The binder covers an arginine-rich surface of an RNA-binding S4 domain-containing protein from the Terrabacteria group, where a helix, several strands and their loops present hydrophobic patches among the positive charges. All structures and outcomes here are predictions, with no measured affinities to support them.

Target sequence: MRVDKYLQISQLVRRRVMAQRLCDAGRIQINERRAKPAAPVAVGDVLDVNLGERRLRVRVLHLPASPREAARTAPFEILDQERTGRWP

Starting binder, an 89-residue minibinder: QEIFDYWLKLAKEDFTPERLSELIEEIKKYESKEAKERFDKFEKLLEEGNYEEAYDMIEELFKNAKSEEELDLALLYLNFFIDFIAANQ

In silico complex, binder last:
């Protein structure tokens, strides 16, 4: 599953175009490596999602087939989170 | 309609009232008259509960961003959206 779709279907980034732009800007990493929108996501991968003042690091638990499945069983677990009052 | 995502859940756990003011100040640093008028419309949509339309504005900012500065603005809108919703639930 493409990372841009995974971000959307898991509701980490609710719109596919927003996920794509974050990837292009280097704000999405898979296993500490910058991910292009098409980069594959696998169970056990660690995603880093950087929204500027909010950052989230998650481990992929499963690849949901639908938003309904993602809502029923959490698609990831949170490993680390950070919130800052400053823009870099 | 409520927008459920993990960002909203986290924001409810660590919300501070000062956060919204800080984000407004960051948005105001952008010199464009268009950016100021856009934020006023965005804030009004949020106050009226038109969350889907407000989120569409954020998506358009991401879609049309041509520079890191424009992407930074889109992110400020997204973070304000998250904090606003958390503060009003």

In the starting model, binder helix 1 lies against the target's strands, helix 4 follows the target from R15 to L22, and helix 5 meets target R27 and the stretch from L51 to R54. Each design makes swaps in the reference, the best binder so far, and is compared with it. The starting binder is the first reference.

E52G+E59I comes out behind in the prediction. Both glutamates sit on binder helix 4 and form salt bridges with target R15. G52 makes no lasting contact, while I59 still rests on R15 but leaves target V17 and M18. Binder D56 also loses its bridge to R15, so the likely cost is an arginine stripped of its acidic partners.

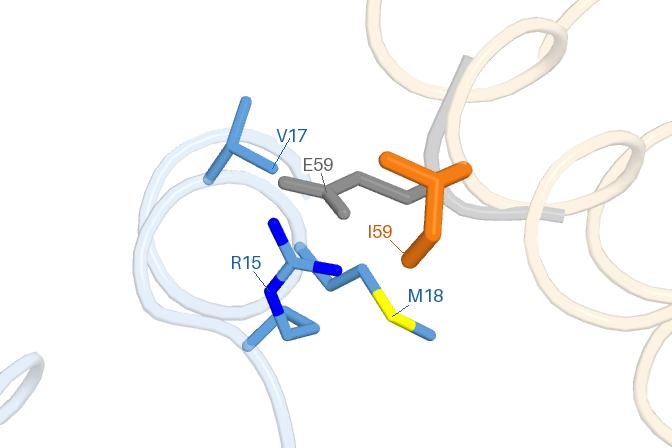
E59I beside target R15, V17 and M18, with the old side chain gray, the new one orange and target residues blue. These views use one predicted model apiece and draw its polar contacts as dashes; the description keeps to bonds found in a majority of the models.

With D56S+L75F, the predicted effect is strongly negative. In the reference, binder D56 pairs with target R15, and L75 on helix 5 fits against target R27, L51 and W87. The variant cannot be placed reliably, so its contacts are unknown. The missing charge, the bulkier ring or both could be responsible.

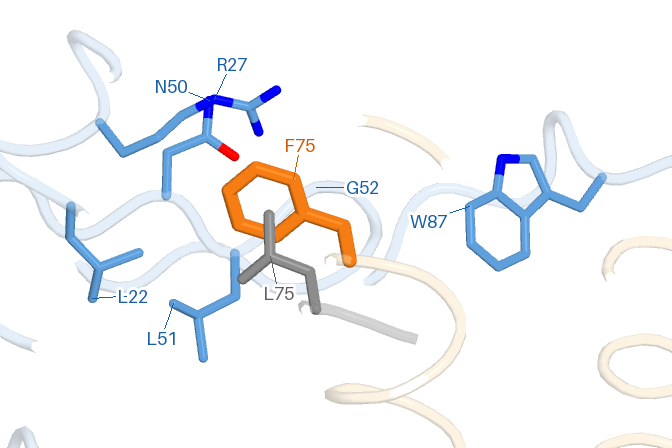
L75F with target L22, R27, N50, L51, G52 and W87.

Y6R+E59K underperforms badly in silico. Binder Y6 on helix 1 normally lies against target F76, and binder E59 pairs with target R15. No dependable binding arrangement emerges after the swaps. Both add positive charge facing an already basic surface, which makes repulsion a plausible explanation.

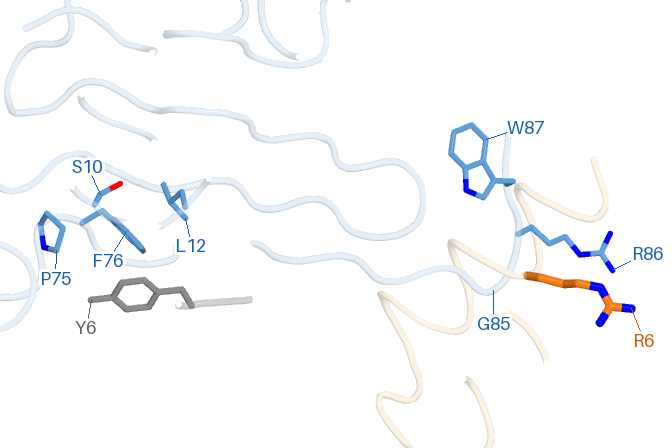
Y6R laid onto the reference pose, with target residues including S10, L12 and F76.

F15D+F62D is predicted to be very harmful. The binder's loop residue F15 only grazes target R83, whereas F62 on helix 4 covers target M18 and L22. The new complex is too uncertain to read. Aspartate is a poor match for that hydrophobic patch, though its effect cannot be separated from the loop swap.

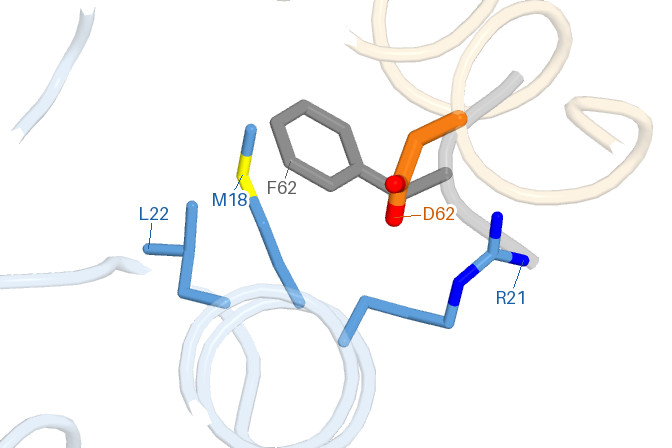
F62D facing target M18, R21 and L22.

F4L+L78F comes out far behind in the prediction. Binder position 4 exchanges glancing contact with target Q11 and R14 for packing against V13. On helix 5, F78 keeps the leucine's contact with target L51 but not with M18. Binder Y55 also leaves target R15 and M18, suggesting disturbed packing that new salt bridges elsewhere do not make up for.

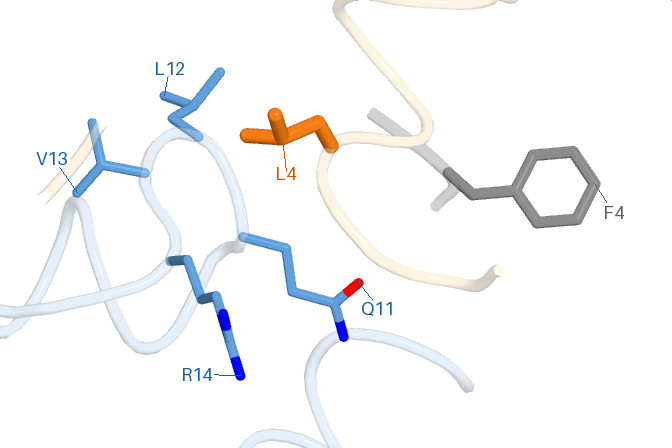
F4L near target Q11, L12, V13 and R14, with the old binder laid onto the new pose.

D14S+K63R is predicted to be harmless but brings no gain, so the reference stays. On binder helix 1, S14 replaces a salt bridge to target R83 with a backbone hydrogen bond. On helix 4, R63 keeps the lysine's contact with target V17 and its backbone hydrogen bond to R21. Each position retains its partners, which may explain the tie.

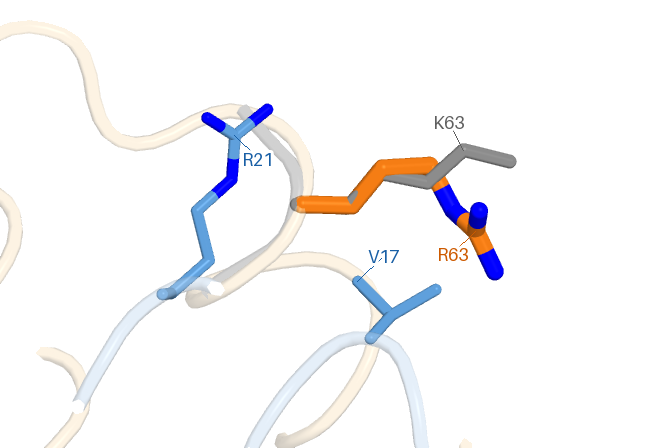
K63R alongside target V17 and R21.

For E52L+L76I, the predicted effect is roughly neutral, and neither swap is kept. Binder L52 only brushes target R15, where the glutamate forms a salt bridge, and I76 on helix 5 gives up the leucine's contact with target W87. Both interactions appear dispensable in this setting.

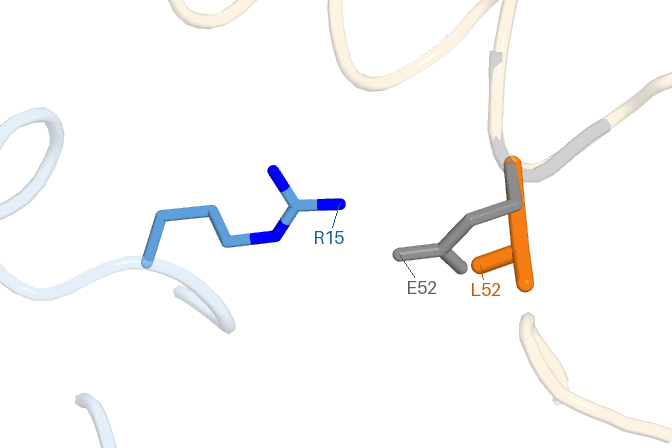
E52L next to target R15.

K12L+L71V comes out ahead in the prediction and becomes the reference. Binder position 12, on helix 1, has no persistent target contact before or after. On helix 5, L71 skims target R21, A25 and R27, while the shorter V71 settles against A25. Binder Y6 gains a backbone hydrogen bond with target Q11 and binder I58 reaches target M18, although contacts with target V17 are lost. A closer fit at A25 may help, but an indirect contribution from K12L is also possible.

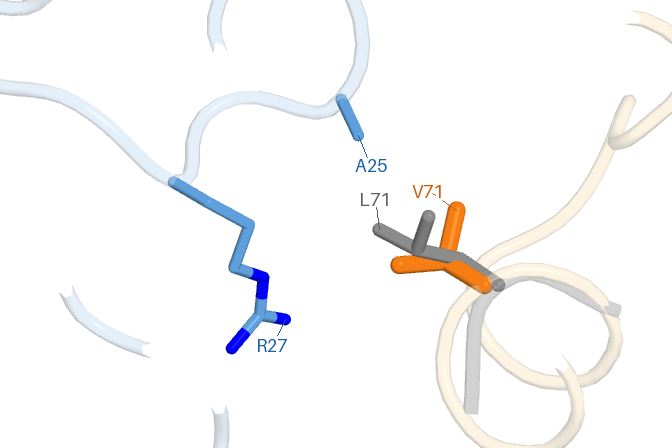
L71V near target A25 and R27, with the old binder laid onto the new pose.

R19Y+I58V underperforms this reference by a wide margin in silico. R19 on binder helix 2 bridges to target E53, despite lying near the like charge of target R83, and binder I58 touches target M18. The variant has no trustworthy placement. Losing the ion pair and shortening a packing side chain could each contribute.

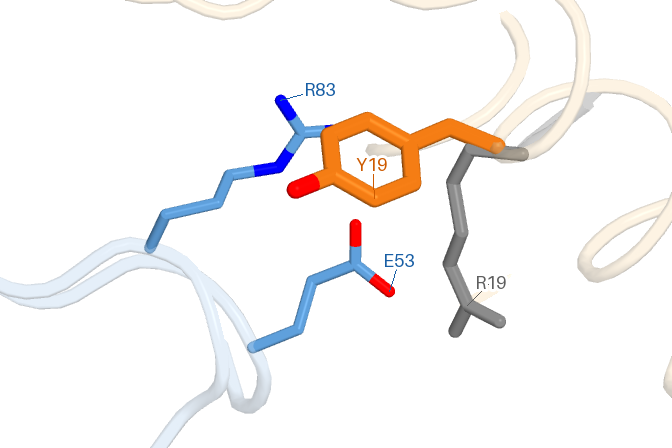
R19Y laid onto the reference pose, with target E53 and R83.

The predicted effect of Y6L+E52W is negative. Binder Y6 spans target L56, F76 and I78 and bonds to the Q11 backbone, but leucine keeps only the L56 contact. Binder W52 merely grazes target R14, where glutamate bridges to R14 and R15. The binder also shifts on the target, so the loss may reflect more than these local changes.

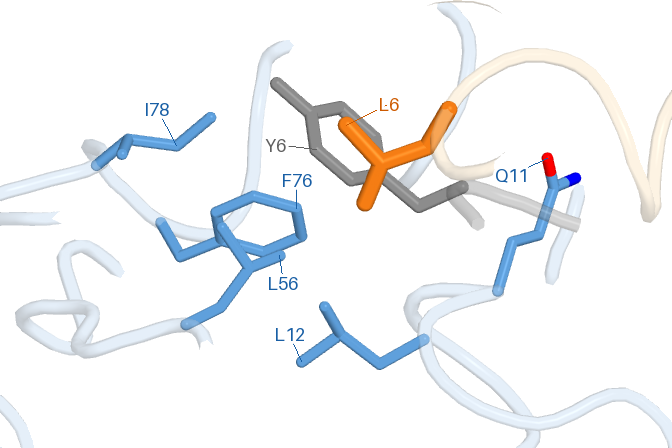
Y6L among target Q11, L12, L56, F76 and I78.

W7V+E59M falls far behind in the prediction. W7 on binder helix 1 hydrogen-bonds to the backbone of target L12 and nestles among V49, L51, R54, R55 and L56. Valine has neither the ring's breadth nor its hydrogen-bond donor, and methionine at binder position 59 cannot form a salt bridge with target R15. Either loss might explain why no reliable complex is modelled.

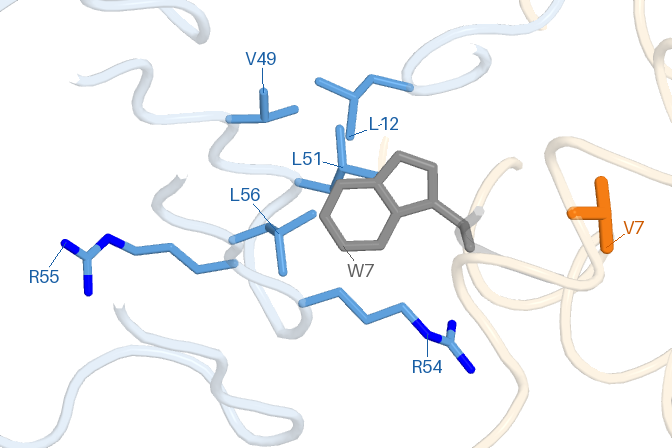
W7V laid onto the reference pose, with target L12, V49, L51, R54, R55 and L56.

Y55L+L78M is predicted to be harmful. On binder helix 4, Y55 lies across target R15 and M18, whereas leucine contacts R14 instead. Binder M78 preserves the contact with target L51. The flat ring probably suits the long arginine and methionine side chains better, though backbone hydrogen bonds near the binder's N-terminus also disappear and neither swap is tested alone.

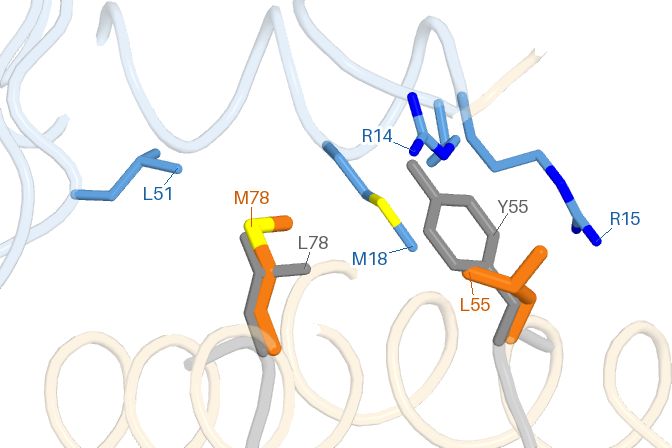
Y55L+L78M with target R14, R15, M18 and L51, the old binder laid onto the new pose.

D5K+D56E comes out about level in the prediction and is not carried forward. The binder's loop residue D5 rests on target R14, while lysine just brushes Q11. Binder E56 keeps its charge but loses the aspartate's bridge to target R15. New packing of binder L10 against target R54 and L56 may offset these losses.

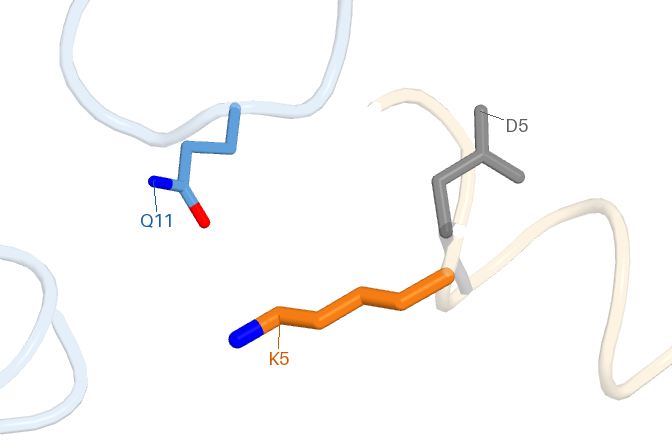
D5K near target Q11, with the old binder laid onto the new pose.

E52D+E59F has a strongly negative predicted effect. The shorter binder D52 no longer holds target R14 or R15. Binder F59 covers target R15, V17 and M18, but cannot supply the glutamate's salt bridge. Since position 52 tolerates leucine in an earlier design, the lost charge at 59 is the likelier cause, though this remains an inference.

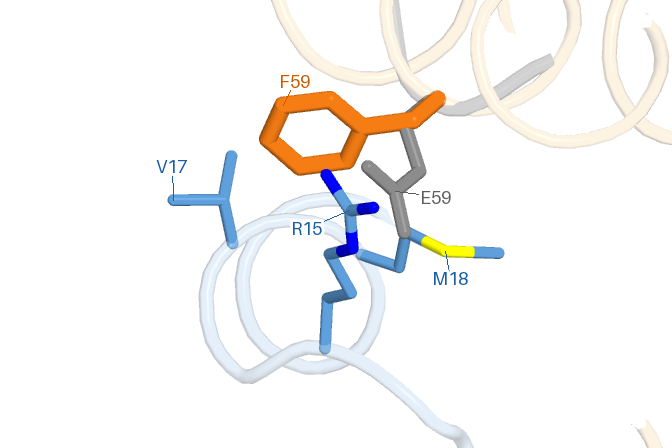
E59F against target R15, V17 and M18, with the old binder laid onto the new pose.

I3F+A11G outperforms the reference in silico, and both swaps are carried forward. In the binder's N-terminal loop, F3 leans on target R14 as isoleucine does, and G11 on helix 1 is as marginal to target R54 as alanine is. Elsewhere, binder E59 and K63 regain target V17 and binder D72 regains its bridge to target R27, while some N-terminal contacts go. The contacts at the swapped positions do not explain the gain.

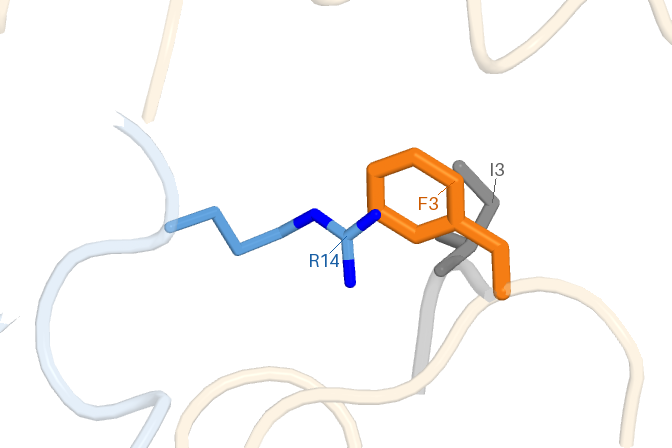
I3F beside target R14, with the old binder laid onto the new pose.

Y55Q+I82L is predicted to be very harmful. Binder Y55 now stretches over target R14, R15 and M18, and glutamine replaces that packing with a hydrogen bond to R14. On helix 5, L82 touches target R54 just as isoleucine does. Salt bridges from binder D14 to target R54 and from binder E52 to target R15 also break. The result again suggests that the ring matters, but I82L may share the blame.

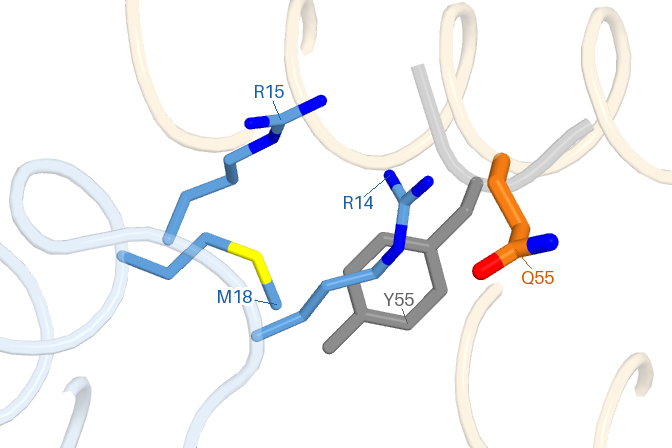
Y55Q with target R14, R15 and M18.

D5K+R19E lands far behind in the prediction. Binder D5 is only at the fringe of target Q11 and R14, whereas binder R19 pairs with target E53 and lies against R83. The variant's position on the target is unresolved. D5K is tolerated in an earlier pairing, so suspicion falls on R19E, which would set one acid against another.

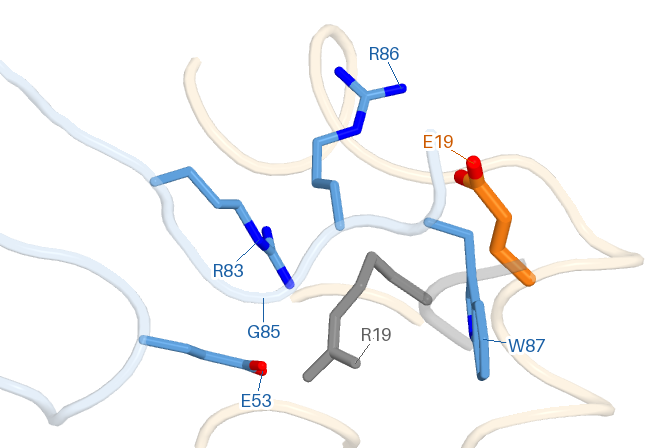
R19E with target E53, R83, G85, R86 and W87.

K63E+I82L underperforms severely in silico. Binder E63 keeps target V17 and adds a salt bridge to R15 and a backbone hydrogen bond to R21, while binder L82 still meets target R54. However, binder D14 loses its bridges to target R54 and R83, and binder F3 leaves target R14. Both designs containing I82L lose the D14 bridge to R54, hinting that side-chain shape matters at position 82.

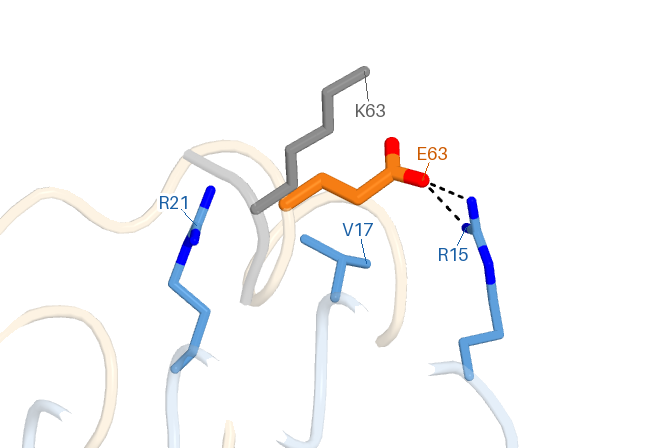
K63E beside target R15, V17 and R21.

The best design overall carries I3F+A11G+K12L+L71V. It comes out ahead of the starting binder in the prediction, and its interface is modelled with confidence.

Final sequence: QEFFDYWLKLGLEDFTPERLSELIEEIKKYESKEAKERFDKFEKLLEEGNYEEAYDMIEELFKNAKSEEEVDLALLYLNFFIDFIAANQ

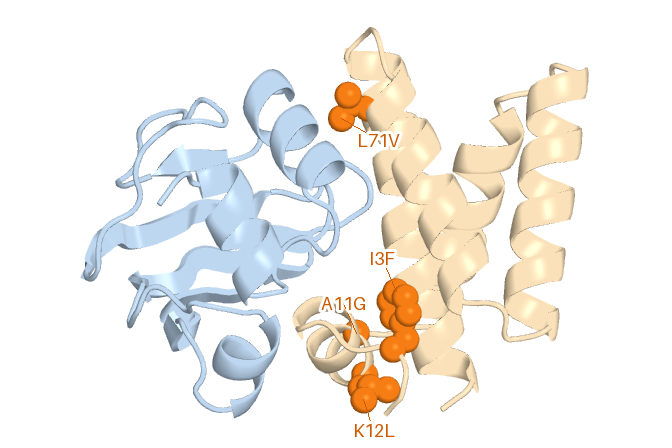
The whole final complex, with the target pale blue, the binder pale orange and side chains that differ from the start as orange spheres.

The predictions favor a binder that meets this target's arginines with acids and its hydrophobic patches with well-fitted nonpolar side chains. Because the swaps come in pairs, individual preferences are inferred. Binder E59 appears central at target R15, since every design replacing it falls behind, while E52 and D56 can each lose their bridges without an evident net cost. Binder D14 and D83 engage target R54 and R83, and binder D72 engages target R27. Position 19 favors arginine, opposite target E53.

For packing, the models favor aromatics at binder Y6 against target F76, W7 among the strands, Y55 across target R14, R15 and M18, and F62 over target M18 and L22. Helix 5 does best with aliphatic side chains: V71 at target A25, L75 and L78 at target L51, and I82 at target R54. Binder F3 with G11, and L12 with V71, are best retained as pairs. The predictions argue against removing the aromatics at 6, 7, 55 and 62, putting phenylalanine at 75 or 78 or leucine at 82, and neutralizing or reversing the charges at 19 and 59.